User: Which surface of the CsbD family protein from Okeania hirsuta does this minibinder cover?

Target: MEQVNAFKGQWEEKGEALQGLKDGLAGGEMPEDIEGTISSLKEMIATGTTKVGEWGPQVEEAQSGAKSAFDQFTSLLASVTASE

Starting binder: SRRRRREEEELRRLEEEAKRLLKEYKRELKRDLREAFALIFEQFKRIFEILRLLAKYLRNSNPELAEELEELDVEAVLSRIKEPEPETLAKIDS

Reply: A broad, largely hydrophobic face of the target's helices, including W11, L25, I45, W55 and F70. The binder's long first helix makes most of the contact. All structures and outcomes here are computed, so real binding may differ.

User: Take L11E+Q43N+I81N. Binder L11 rests on target L77 and V80, Q43 hydrogen-bonds to the target's W11 backbone, and I81 meets target V52.

Reply: It is a poorer predicted binder than the baseline, our best design so far. The pose shifts: E11 disengages, N43 keeps its bond, and N81 bonds to target T49. Making hydrophobic contacts polar may be the cost.

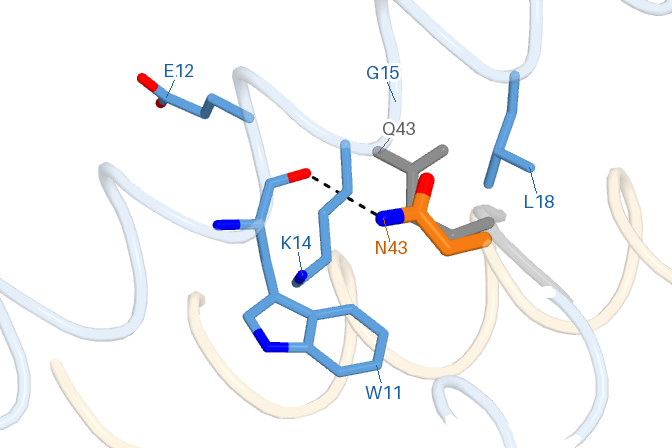
Q43N near target W11 and L18, with the old side chain gray, the new orange and the target blue. Each close-up shows one of several predicted models, with close polar atoms joined by dashes; the text follows the consensus of the predictions, so the two can differ.

User: What about R4E+F48M+L53W, along helix 1? These residues touch target E84, I45 and L25, respectively.

Reply: The mutant is predicted to bind worse. W53 adds target K22 and A26, but M48 only grazes I45, and E4 loses E84, perhaps through charge repulsion.

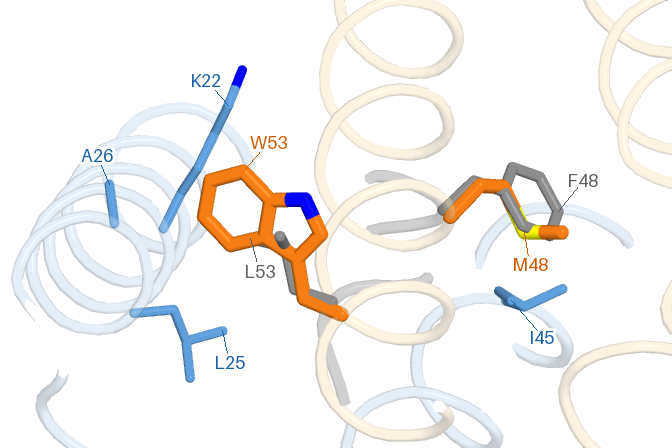
L53W and F48M beside target K22, L25, A26 and I45.

User: In E15R+K91E+I92N, E15 lies against target T74 and L77. On helix 3, K91 pairs with target E60 and I92 covers target V59.

Reply: This is inferior by the score. R15 keeps its partners, while E91 and N92 let go, suggesting that an acid near E60 and an amide near V59 fit poorly.

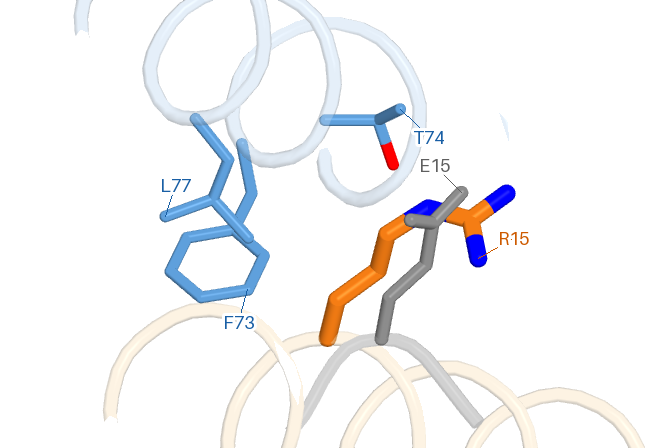
E15R with target F73, T74 and L77.

User: And L22F+Y25W+L33F? Binder L22 touches target A66, K67 and F70, Y25 touches A66, and L33 sits on W55.

Reply: It is predicted to be severely damaging. All the rings find contacts, with F33 adding target V4, Q58 and V59, yet binder L29 loses V59 and Q63. The combined bulk may crowd this stretch.

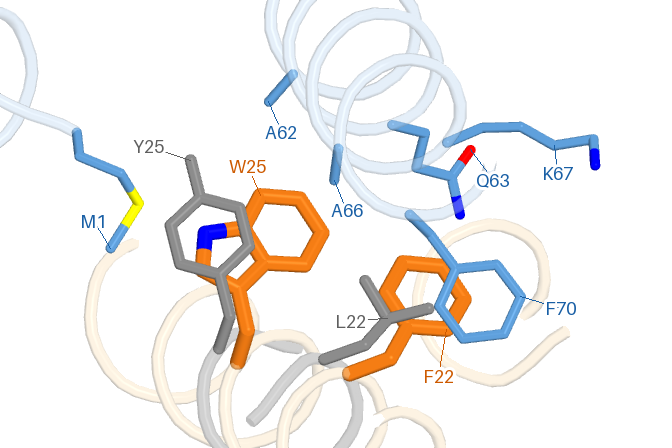
L22F and Y25W facing target A62, A66 and F70.

User: E10R+E85F changes residues in helices 1 and 3 that have no stable target contact.

Reply: The pair is predicted to be advantageous and becomes the baseline. R10 stays free, while F85 settles against target W55. Covering that aromatic ring plausibly helps, though neither change is tested alone.

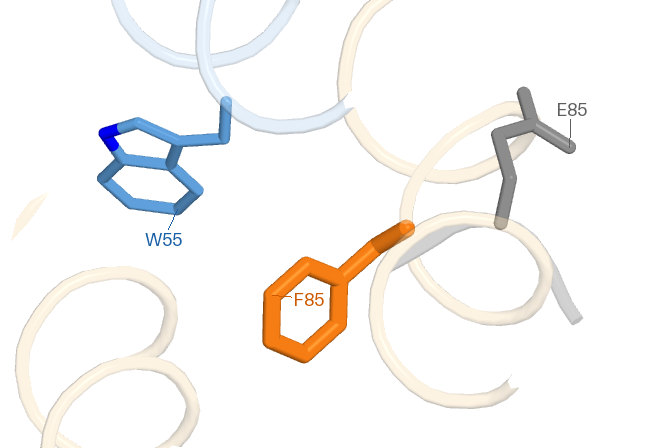
E85F next to target W55.

User: How does E15V+I47D+L54F fare? E15 touches target T74 and L77, I47 nestles among L18, L41, M44 and I45, and L54 meets L25 and P31.

Reply: It is a poorer predicted binder. V15 touches target F73 and L77, and F54 spreads toward I34 and I38, but D47 retains only I45. A charge in that hydrophobic cluster is the likeliest problem.

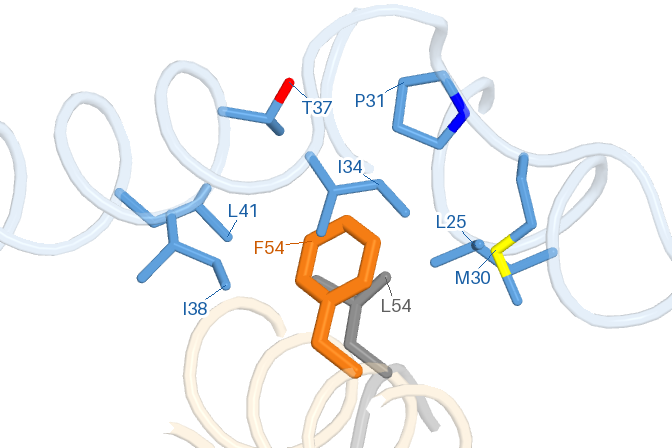
L54F among target L25, M30, P31, I34 and I38.

User: Consider E15Y+F44Y+I81E. Besides the E15 site, this involves F44, against target W11, I45 and G48, and I81, against T49 and V52.

Reply: Predicted binding is much worse. Y15 moves to target F70 and F73, Y44 bonds to I45 and T49 but leaves W11, and E81 hardly reaches V52. The hydrogen bonds may not repay the lost nonpolar packing.

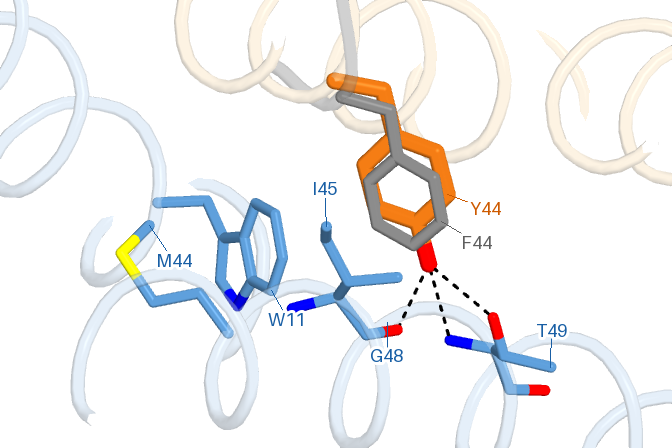
F44Y with target W11, I45, G48 and T49.

User: What of Y25F+E49A+K91R? Y25 brushes target A62, while E49 and K91 form salt bridges with target K22 and E60.

Reply: The set is predicted to be harmful. F25 touches target M1 and R91 preserves its bridge. Alanine cannot pair with K22, which may explain the drop.

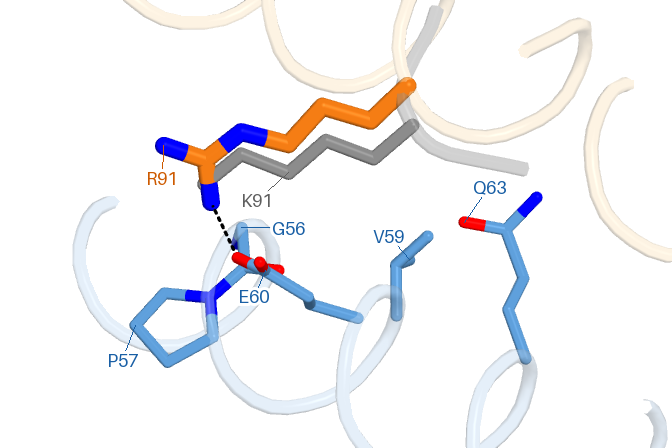
K91R near target G56, E60 and Q63.

User: Now A18F+L39V+L51F, in helix 1. A18 touches target F73, L39 touches K8 and E12, and L51 touches I38 and L41.

Reply: This mutant is a better predicted binder, so all its changes join the baseline. F18 lies against target F70, V39 adds W11, and F51 keeps the same partners. A closer hydrophobic fit seems likely, but the credit cannot be divided.

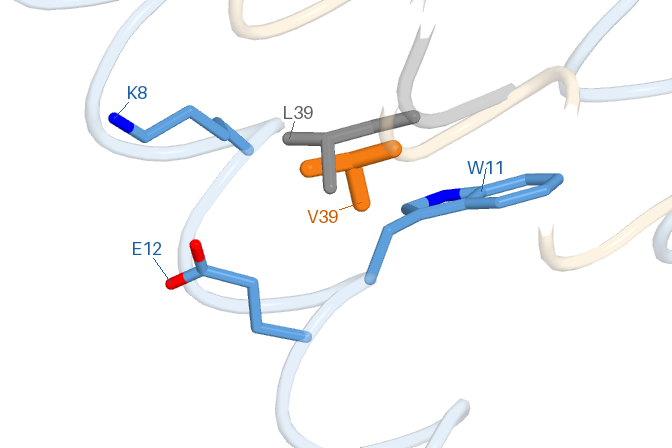
L39V beside target K8, W11 and E12.

User: In R12L+I92T, binder R12 has no regular partner, while I92 covers target V59 and makes a backbone hydrogen bond with Q63.

Reply: It is far inferior by the score. Neither new residue holds the target, and binder R80 and I81 lose target T49. The smaller, more polar threonine may loosen helix 3.

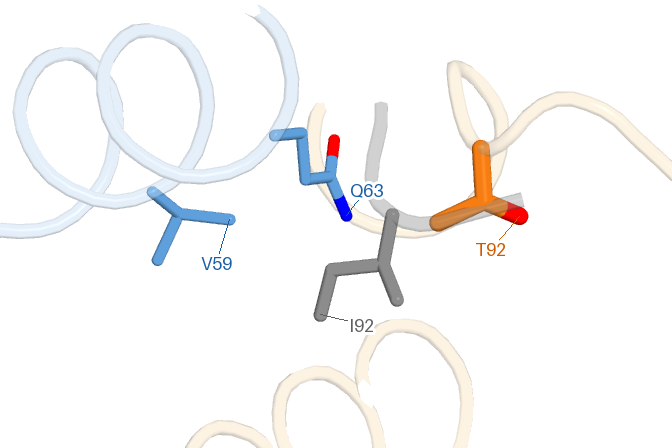
I92T with target V59 and Q63.

User: How about E7P+Y57H? E7 makes no lasting contact; Y57 touches target L25 and M30 and bonds to the L25 backbone.

Reply: These are predicted to be tolerated, with little difference, so the baseline stands. P7 meets target E84, and H57 reproduces the tyrosine's contacts, which may be why little moves.

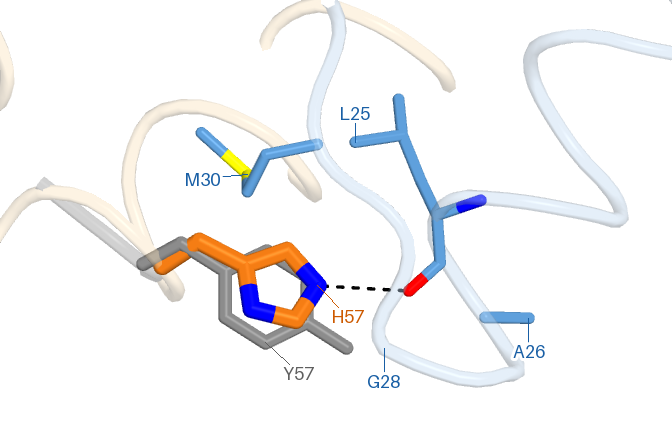
Y57H beside target L25 and M30.

User: Try Q43N+E49D+P84T. Q43 touches target W11, G15, L18 and M44, E49 pairs with K22, and P84 skims V52.

Reply: The predicted effect is about neutral. T84 meets target V52, N43 keeps the W11 backbone bond, and D49 keeps the salt bridge. Shorter side chains apparently suffice when those interactions survive.

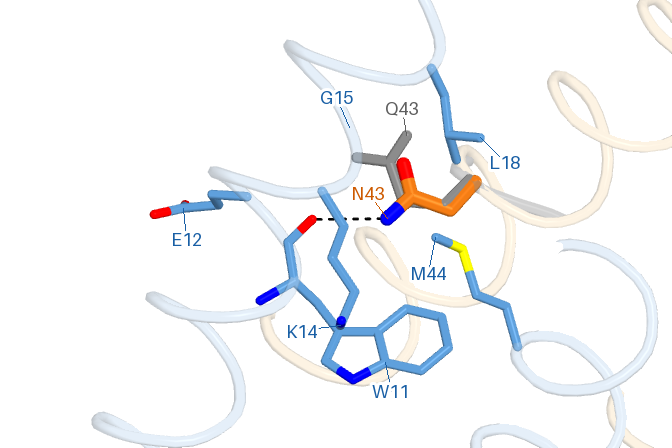
Q43N among target W11, G15, L18 and M44.

User: And L14M+S94P? L14 leans on target F73, and terminal S94 just reaches target Q63.

Reply: The pair is predicted to be harmless but is not adopted. M14 offers F73 a similar nonpolar surface, and P94 gives up only a marginal contact.

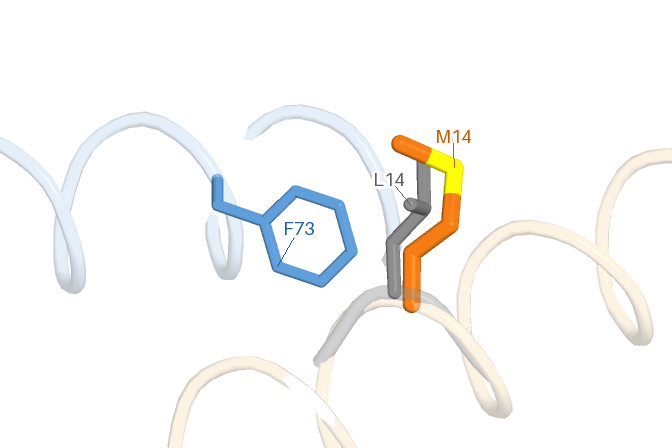
L14M against target F73.

User: L33M+I92L alters L33, on target V4 and W55, and I92, on target V59 and Q63.

Reply: It is predicted to bind worse. M33 adds V59 and L92 retains it, but the Q63 bond goes and binder F37 leaves target W55. Shape probably matters here, beyond hydrophobicity.

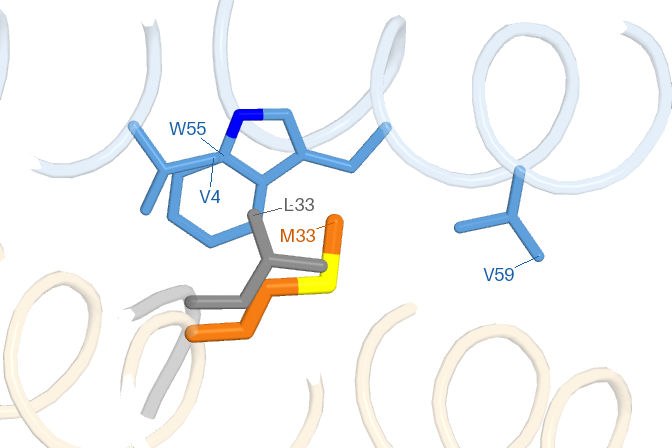
L33M with target V4, W55 and V59.

User: What happens with L33D+E35Q? L33 has those same partners, and binder E35 forms a salt bridge with target K8.

Reply: This is predicted to be very harmful, and no reliable bound arrangement emerges, so contacts cannot explain it. Placing an acid against W55 and neutralizing K8's partner are both plausible causes.

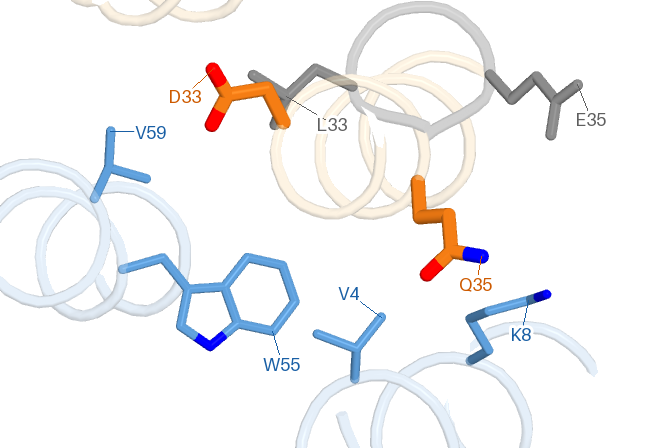
L33D and E35Q with target V4, K8, W55 and V59.

User: Take F18V+L33W, where F18 rests on target F70 and L33 on V4 and W55.

Reply: It is a much poorer predicted binder. V18 touches target F70 and F73, while W33 trades V4 for V59 and binder F37 again loses W55. Tryptophan may be too large here.

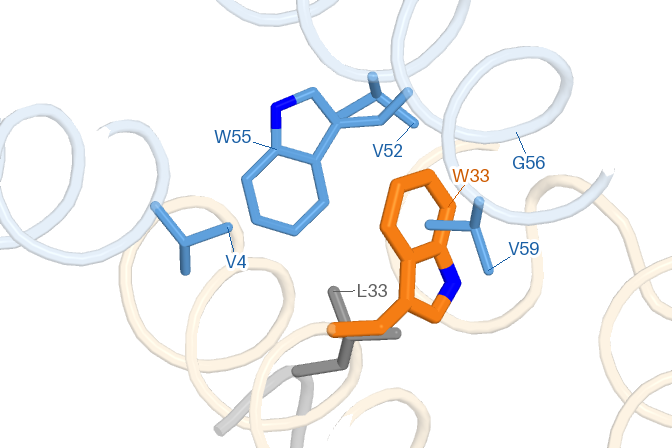
W33 from L33W near target V4, W55 and V59.

User: And F18L+Y25W? F18 contacts target F70, and Y25 lightly touches M1 and A62.

Reply: It is about level by the score, leaving the baseline in place. L18 spans target F70 and F73, so a ring seems optional. W25 rests on A62, hinting that the earlier trouble with Y25W involved its companion changes.

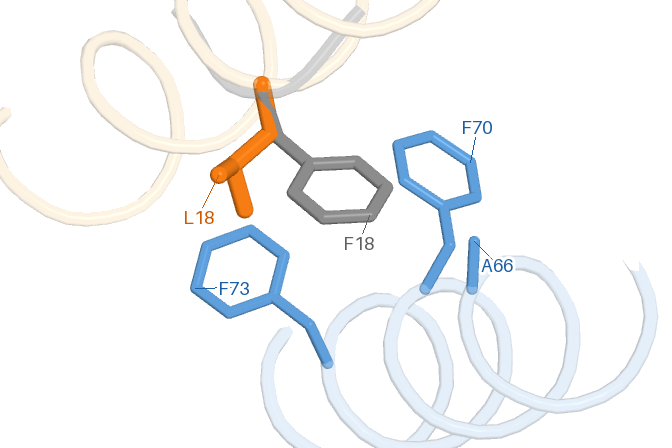
F18L beside target A66, F70 and F73.

User: In L11R+L54Y+K91L, L11 touches target F73, L77 and V80, L54 touches L25 and I38, and K91 pairs with E60.

Reply: Together they are predicted to be tolerated, without a gain. R11 disengages and L91 touches E60 without a salt bridge, while Y54 adds target P31, I34 and T37. Either that packing compensates or the lost contacts matter little.

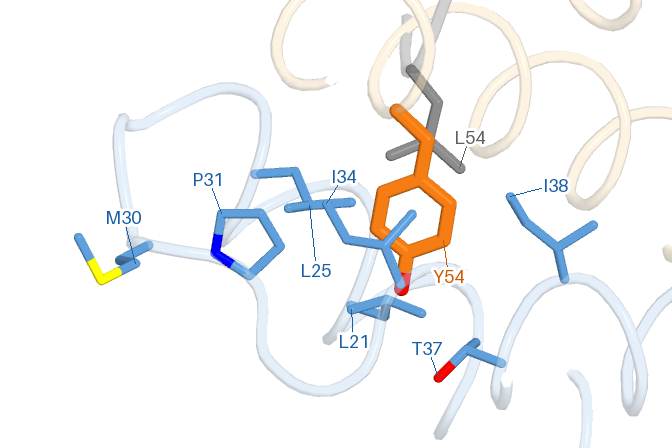
L54Y among target L25, P31, I34, T37 and I38.

User: What about F18H+E68Q+F85W? F18 meets target F70, E68 on helix 2 pairs with target K42, and F85 meets W55.

Reply: The mutant is predicted to bind worse. H18 and W85 keep their partners, but Q68 loses the salt bridge. That loss, or histidine's polarity beside F70, could be responsible.

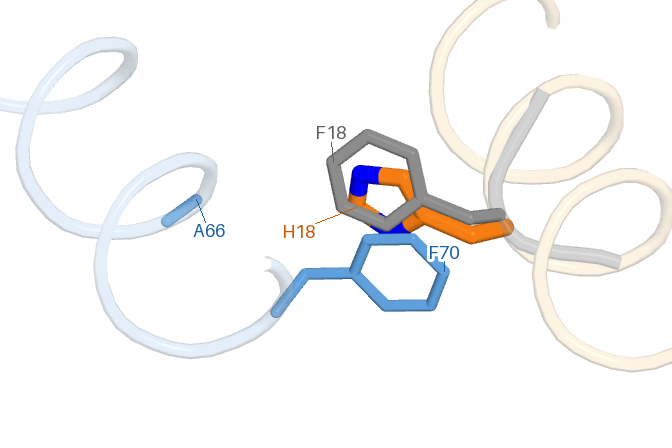
F18H near target A66 and F70, with the old binder laid onto the new pose.

User: Which design comes out best, and what does this target want?

Reply: The best carries E10R+A18F+L39V+L51F+E85F. It is predicted to bind far better than the start, with a confidently modelled interface.

Final binder: SRRRRREEERLRRLEEEFKRLLKEYKRELKRDLREAFAVIFEQFKRIFEIFRLLAKYLRNSNPELAEELEELDVEAVLSRIKEPFPETLAKIDS

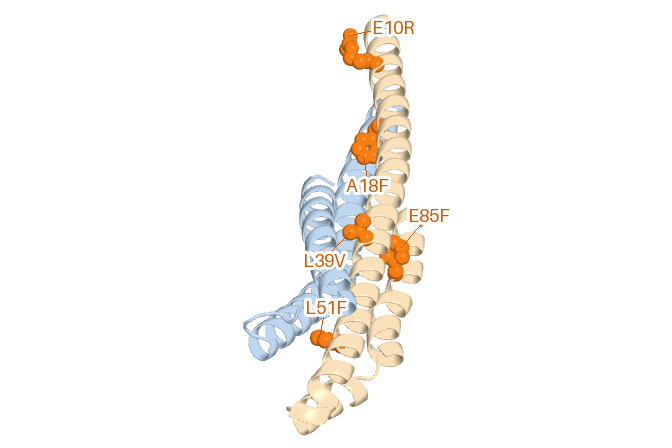
The final complex, with the target pale blue, the binder pale orange and side chains differing from the start as orange spheres.

The predictions favor a hydrophobic core: binder I40, F44, I47, I50 and F51 against the target surface around W11, L18, L41 and I45, with I81 on target V52. The improved mutants add phenylalanines at binder 85, facing W55, at 51, facing I38 and L41, and at 18, facing F70, where leucine also seems acceptable. They also bring V39, beside W11.

Binder L33 and I92 look worth keeping, since every mutant replacing either fares worse. So do acids at binder 35, 49 and 68, opposite target K8, K22 and K42, and an amide at 43 for the W11 backbone. Binder 14 and 57 appear to accept similar side chains.

The predictions argue against acids at binder 33, 47 and 81, extra bulk at 33, and polar residues at 92. These changes always come in combination, so each preference is an inference.